Scientist: An isoleucine on one strand of the target, a bacterial PEP-CTERM protein-sorting domain-containing protein, sits at the heart of this site. The binder is a 66-residue minibinder.

Target sequence: MKTVLSTLALASVLVAGACDARAAQLLLNGNLDATVVIDGQPRPDDWVIDASRAISGPFTDGLSSEPWAGPAPTPVTANDQGVFFKPFQGNATDGDVTVHLYQDAAATPGIIYLFSGWAGAEANYSGLIPGSRTRTELAVEFLGPAGLIASSVLHLPAAGLGGAAGQPFGYNKYTVAGIAPAGSTTVRGRVSMINAFANPAGGGQALVVDDFELSQIPEPATTALLACGLAGLALVRRR

Starting binder: MKTFEEIVNTRSADEIKDILLHGTFQVTEPSDPDDGIIFDIEAKDGDQYHLSQEEFLELYEKYILG

The predicted pose of the binder on its target:
Amino acid sequence: MKTVLSTLALASVLVAGACDARAAQLLLNGNLDATVVIDGQPRPDDWVIDASRAISGPFTDGLSSEPWAGPAPTPVTANDQGVFFKPFQGNATDGDVTVHLYQDAAATPGIIYLFSGWAGAEANYSGLIPGSRTRTELAVEFLGPAGLIASSVLHLPAAGLGGAAGQPFGYNKYTVAGIAPAGSTTVRGRVSMINAFANPAGGGQALVVDDFELSQIPEPATTALLACGLAGLALVRRR
Amino acid sequence: MKTFEEIVNTRSADEIKDILLHGTFQVTEPSDPDDGIIFDIEAKDGDQYHLSQEEFLELYEKYILG
């Protein structure tokens, strides 16, 4: 018997269960609401921040957590603690700024992973300038013991990232997916502002992000409920 | 954008597996949970495929899960 597939005749129940049993969130602090103070600035807890400028090298002030940076007035979260990336830290003296924000989770080869997040921008974000050298990426990546194996990278301006002068910053949800290759041990959800700079037009220039999710498909409702220790009545039919 | 029918009629099994494992996936999640996820896959050769959830899972089950 194909254990899971042989129950497709009960698909009406499993479809409702699959719709209710959204794949388990693999990220800690995916909504970015938990913060830690680093060098006097609030940062999202549980995330890796890798910031550098092309001339001056690594630094710590590439992004900050802020209540104003979230997708208010959208109903995505009751806590609108978001993160803003600081393209204005890129200048002629220090070089362009690059900031990677990411988290790693355990991966199983062959599994489909989805990484989603909300992103917006202020009107003068350097990544919105036509032909800009600034890249804005949402990516799901797969690593093994020898390092990076594969990436699925979405260029957010090409996917429709827009900006606005103030909340809700043109916030939209973006999702990128990939299948874990053989040898994968780790899946990475990454958002990056790459080669950003202070826009000479001035004004608001931030890239803003919030409410990330890393999940897998197919996440059988059985596995999700068992992982959460819930009573998965339809899920334990073979016990 | 190419379709599920085009991929199955013009690509070998090894090519399909490569598209699935090494392509870039943009995903559109529906606002209605009863609608399926849409998969837009850009292959390494630049070909682009638009797949419904059912079409993508059919390829995934056949060529990745085996």

How do they meet?

Colleague: Every structure and change in binding we discuss is computed, not measured. That isoleucine is the target's I179, surrounded by the binder's L21, F25, Y60 and I64. The binder's first strand pairs with the target's backbone at T175 and A177, and binder E29 forms a salt bridge with target K173. Each step mutates the template, meaning the best binder so far.

Scientist: In the binder's third helix, Y60 lies against target I112 and I179 and hydrogen-bonds to the backbone of G110. What does Y60R do?

Colleague: The variant is predicted to bind more tightly and becomes the template. Arginine keeps those contacts and adds a salt bridge with target E219, so its long stem and charged tip probably suit this boundary between nonpolar and acidic surface. Binder V27 also gains contact with target L114, and binder F56 with target I179.

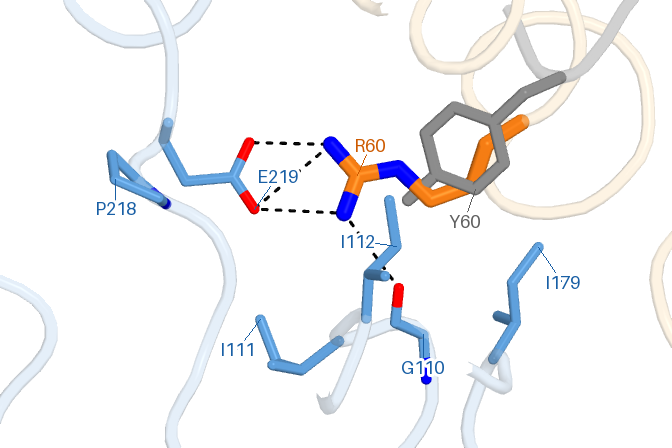
Y60R is shown with the old side chain in gray, the new one in orange, and target residues including G110, I112, I179 and E219 in blue. Here and below, any dashes link polar atoms that lie close in one sampled model; the text follows the consensus of the predictions, so the two can differ.

Scientist: Q53, in the same helix, grazes target I217 and P218. What about Q53E?

Colleague: Predicted binding is about the same, so the template stays. Glutamate only brushes I217, perhaps too lightly to matter. Binder L21 gains contact with target P181, while binder E29 loses a hydrogen bond to target T175.

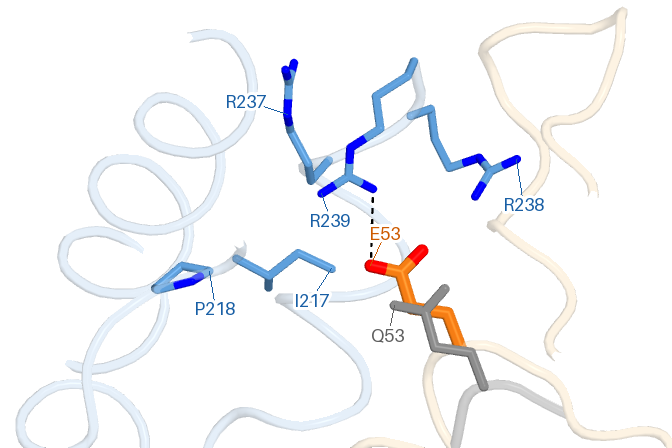
Q53E appears with target I217 and P218.

Scientist: Next is L21Y/L57V/E61F. L21, in the second helix, rests on target I179. In the third, L57 skims target I112, E219 and P220, and E61 skims target T223 and L226.

Colleague: This combination is predicted to bind more weakly, and its placement on the target is uncertain. Tyrosine may fit poorly beside I179, but the mutations cannot be judged separately.

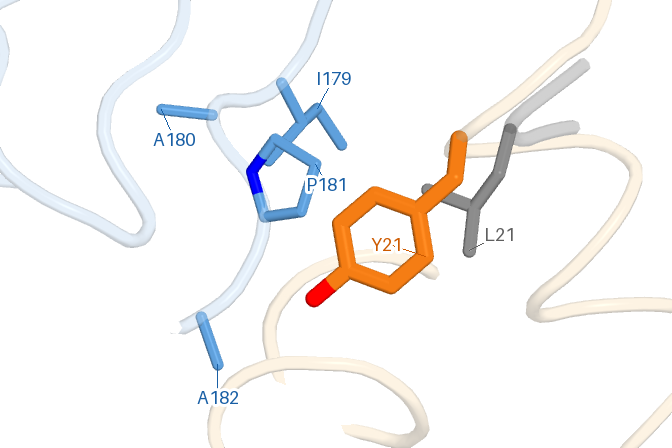
L21Y is drawn with target I179, A180 and P181.

Scientist: And E61I alone, replacing the glutamate that lightly touches target T223 and L226?

Colleague: It is also predicted to bind more weakly. Isoleucine makes no lasting contact with the target, and such marginal contacts do not explain the loss.

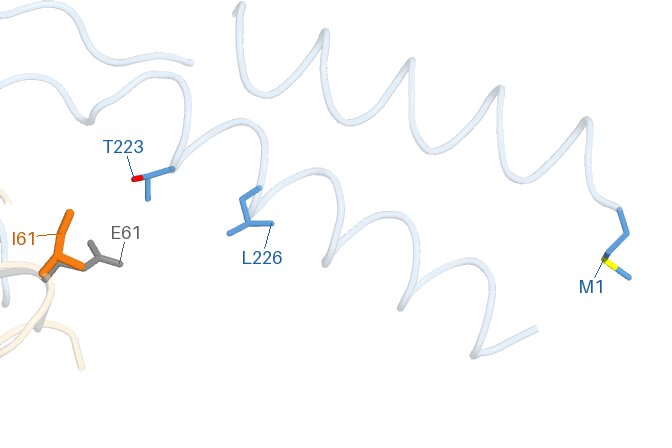
E61I is shown with target T223 and L226.

Scientist: What of L20M/L57H/R60M? L20, in the second helix, just reaches target I179, and L57 still skims target I112, E219 and P220. R60 engages target G110, I112, I179 and E219.

Colleague: That design is predicted to bind far more weakly, with no reliable model of the complex. Methionine cannot form arginine's salt bridge, a plausible cost, though the other mutations may contribute.

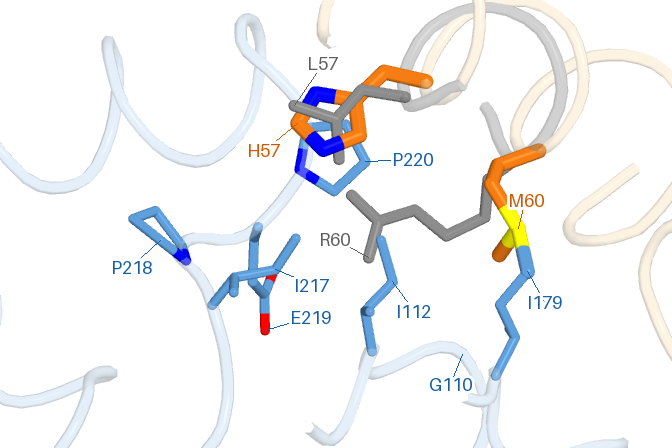
R60M and L57H appear with target G110, I112, I179, E219 and P220.

Scientist: Then E29D/E61I/I64T. The loop residue E29 pairs with target K173, E61 grazes target T223 and L226, and I64, in the third helix, leans on target I179.

Colleague: It is predicted to bind far more weakly, and its new contacts are unclear. E61I is already unfavorable alone. In addition, the shorter aspartate may struggle to reach K173, and threonine offers I179 less nonpolar surface.

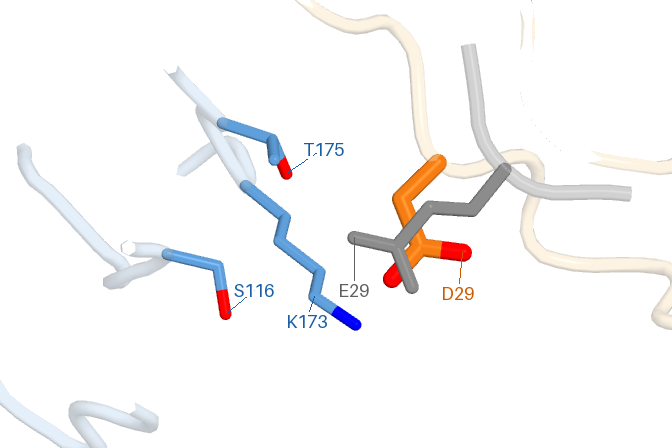
E29D is drawn with target S116, K173 and T175.

Scientist: How does Q26V/E29Y/Q53V fare? Q26, on the first strand, lies against target L154, E29 has its bridge to target K173, and Q53 brushes target I217 and P218.

Colleague: The prediction is that it binds more weakly, without a dependable position on the target. Losing the negative charge opposite K173 could be responsible, but this step does not isolate it.

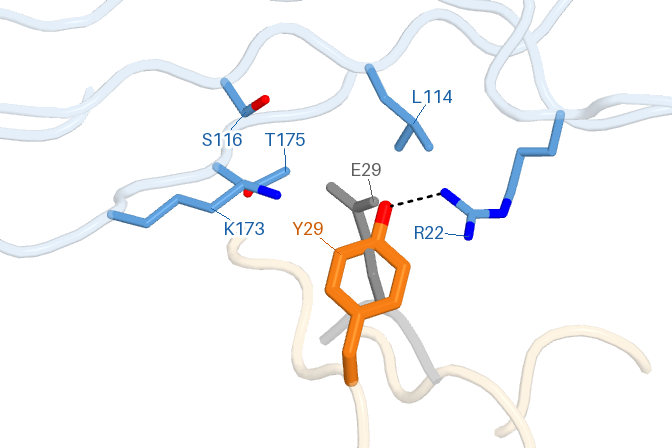
E29Y is shown with target L114, S116, K173 and T175.

Scientist: Consider H22Y/F25T/R60M. H22, in the second helix, grazes target A150, and the strand residue F25 covers target A177 and G178. R60 spans target G110, I112, I179 and E219.

Colleague: This variant is predicted to bind far more weakly, and its geometry is unresolved. It shares R60M with an earlier large loss, which casts suspicion on that mutation, although threonine may also cover A177 poorly.

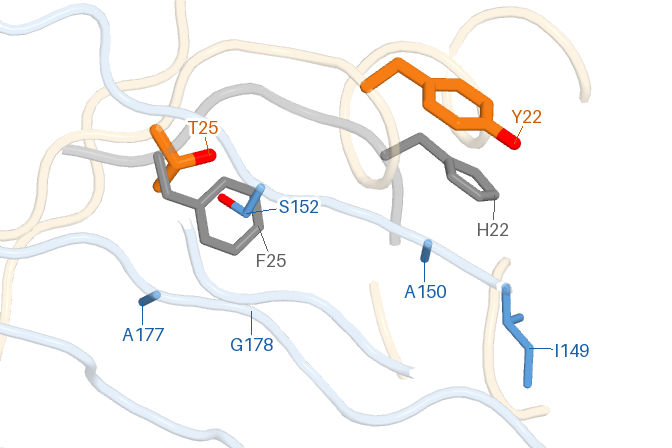
F25T and H22Y appear with target A150, S152, A177 and G178.

Scientist: V27, on the first strand, shares a backbone hydrogen bond with target T175 and nestles among L114, T175 and A177. What happens with V27L?

Colleague: With leucine, the binder is predicted to bind more weakly. No trustworthy arrangement emerges, so the reason is an inference: valine's compact, beta-branched side chain favors strands and may fit where the longer leucine does not.

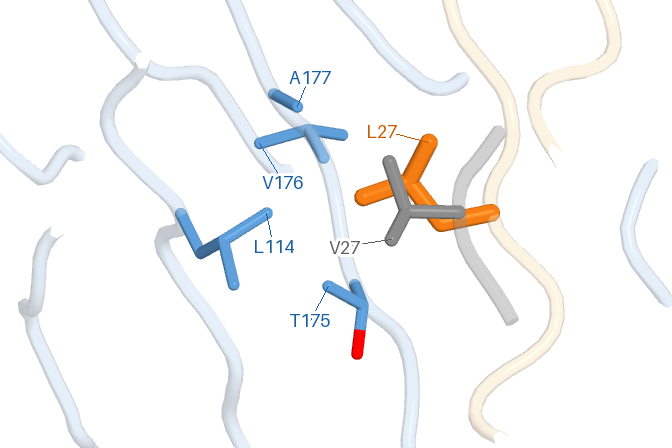
V27L is drawn with target L114, T175, V176 and A177.

Scientist: And V27K/E29Q/Q53P? That changes the same valine, the glutamate facing target K173, and the glutamine near target I217 and P218.

Colleague: It is predicted to bind far more weakly and cannot be placed with confidence. Each mutation has a possible cost: lysine brings charge to a largely nonpolar patch, glutamine gives up the salt bridge, and proline can disrupt a helix.

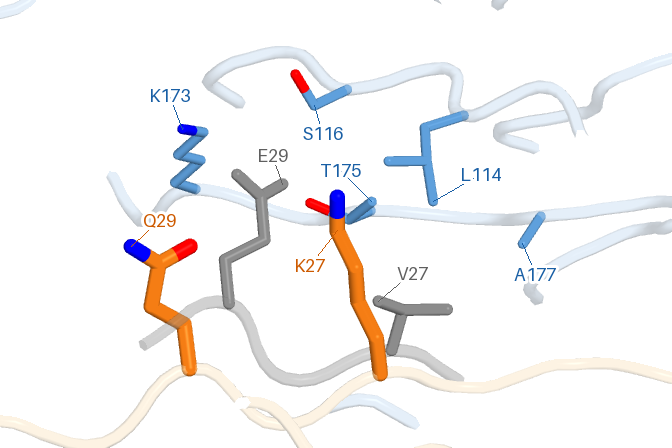
V27K and E29Q are laid onto the earlier design's pose, with target L114, K173, T175 and A177.

Scientist: What does Q53Y make of glutamine's faint contact with target I217 and P218?

Colleague: Predicted binding is essentially unchanged. Tyrosine settles against I217 and hydrogen-bonds to the backbone of P218. Meanwhile binder L21 trades target I179 for P181, and binder E29 loses its hydrogen bond to target T175, so gains and losses may cancel.

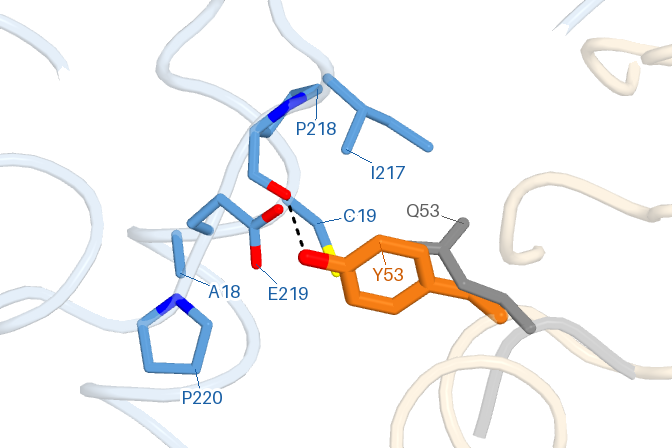
Q53Y is shown with target I217, P218, E219 and P220.

Scientist: L57 lies at the fringe of target I112, E219 and P220. How about L57K?

Colleague: It is predicted to bind about as tightly as the template, which still carries only Y60R. Lysine merely grazes target I112, I217 and P218. Binder L20, L21 and F39 gain contacts with target I179, P181 and I112 respectively, without evident benefit.

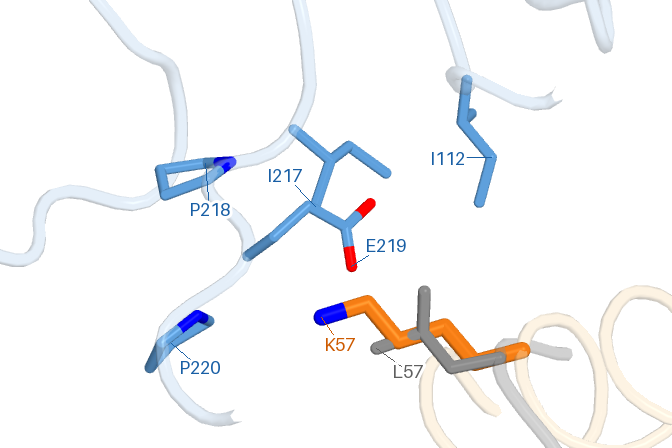
L57K appears with target I112, I217, P218, E219 and P220.

Scientist: I37, in a binder loop, sits against target I217. What does I37L do?

Colleague: This one is predicted to bind more tightly, and I37L joins Y60R in the template. Leucine still meets I217. Binder L20, L21 and T24 gain contacts with target I179, P181 and V153 respectively, while binder V27 loses target L114. The new shape may let the binder seat itself better, but similar gains accompany L57K, so the contacts explain this only partly.

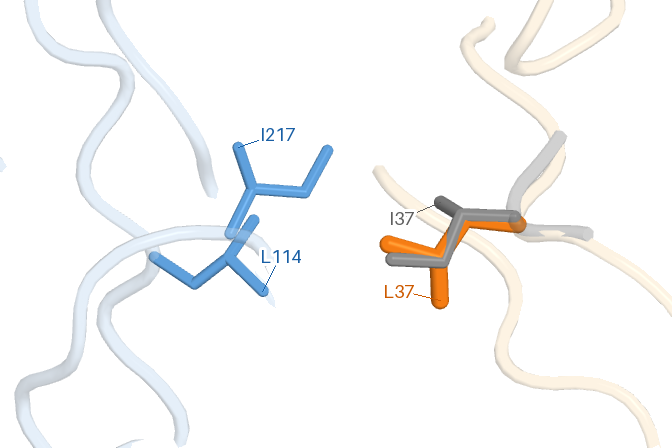
I37L is drawn with target L114 and I217.

Scientist: Next is L20Y/F56H/R60V. L20 now rests on target I179, and F56, in the third helix, covers target I112 and I179. R60 touches both of those, plus target G110 and E219.

Colleague: The result is predicted to bind far more weakly, with no convincing bound arrangement. Valine cannot reproduce arginine's polar contacts, and histidine is more polar than phenylalanine. All the mutations border I179, so they may disturb that patch together.

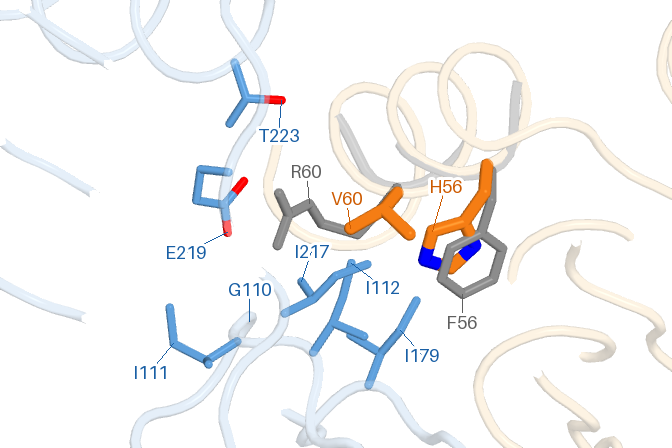
R60V and F56H are laid onto the earlier design's pose, with target G110, I112, I179 and E219.

Scientist: What about F25I/Q26M/E61Y? F25 lies on target A177, with backbone hydrogen bonds to it and to S152. Q26 touches target L154, and E61 now has no stable target partner.

Colleague: This design is predicted to bind far more tightly and becomes the template. I25 keeps the phenylalanine's contacts, M26 stays on target L154, and Y61 reaches target A221. Binder T24 also gains L154. Isoleucine may favor the strand, methionine may suit a leucine neighbor better, and tyrosine may extend the interface, but none can be credited alone.

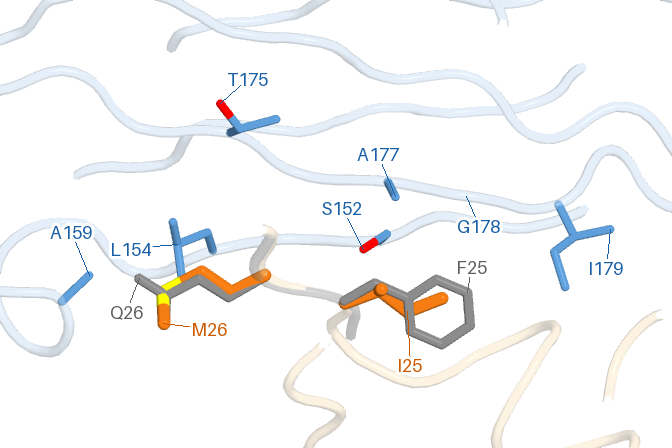
F25I and Q26M appear with target S152, L154, T175 and A177.

Scientist: F56 still covers target I112 and I179. How does F56W compare?

Colleague: With tryptophan, the binder is predicted to bind far more weakly, so F56 stays. The larger ring touches both isoleucines, but binder L20 loses target I179 and binder L57 loses target P220. Its bulk may push those neighbors off the surface.

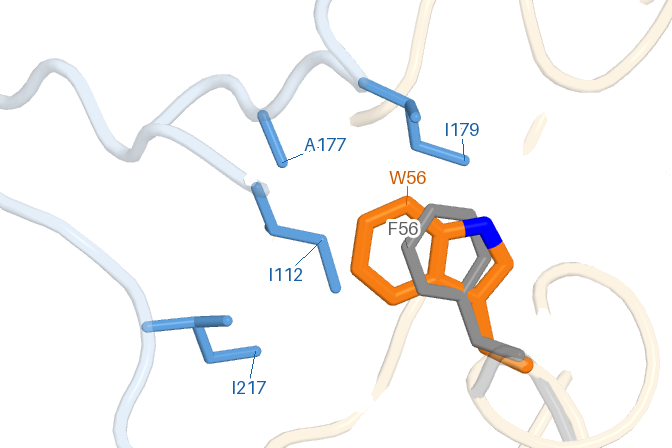
F56W is shown with target I112, A177, I179 and I217.

Scientist: Which design ranks highest overall?

Colleague: The one carrying F25I/Q26M/I37L/Y60R/E61Y. It is predicted to bind far more tightly than the start, with a confidently modelled interface.

Its sequence is: MKTFEEIVNTRSADEIKDILLHGTIMVTEPSDPDDGLIFDIEAKDGDQYHLSQEEFLELRYKYILG

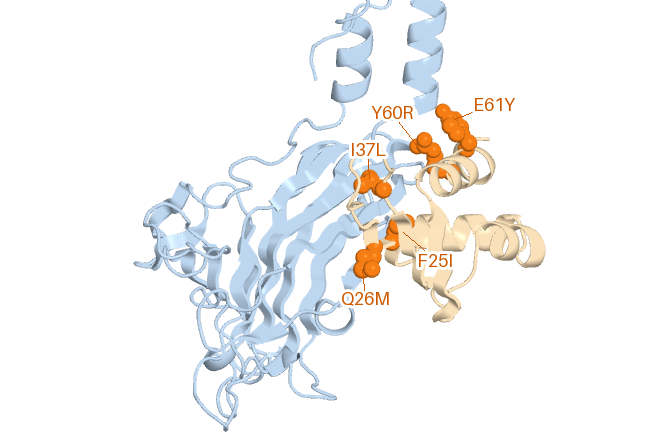
The whole final complex shows the target in pale blue and the binder in pale orange, with side chains that differ from the start as orange spheres.

Scientist: So what does this target want from a binder?

Colleague: The predictions favor a binder strand paired with target T175 and A177, carrying a compact valine at 27. Isoleucine at 25 and methionine at 26 are favored as a set with tyrosine at 61, which reaches target A221. Around target I112 and I179, the preferred design places the nonpolar binder residues L20, L21, F56 and I64, while leucine at 37 meets target I217. Complementary charges border this surface: binder R60 opposite target E219 and, on less direct evidence, binder E29 opposite target K173.

Binder positions 53 and 57 tolerate the single mutations tried, without predicted gain. The predictions argue against leucine at 27, tryptophan at 56, isoleucine at 61, and the combinations that replace R60 or E29. Where the fit is already close, they favor a side chain of matching size over a larger, more hydrophobic one.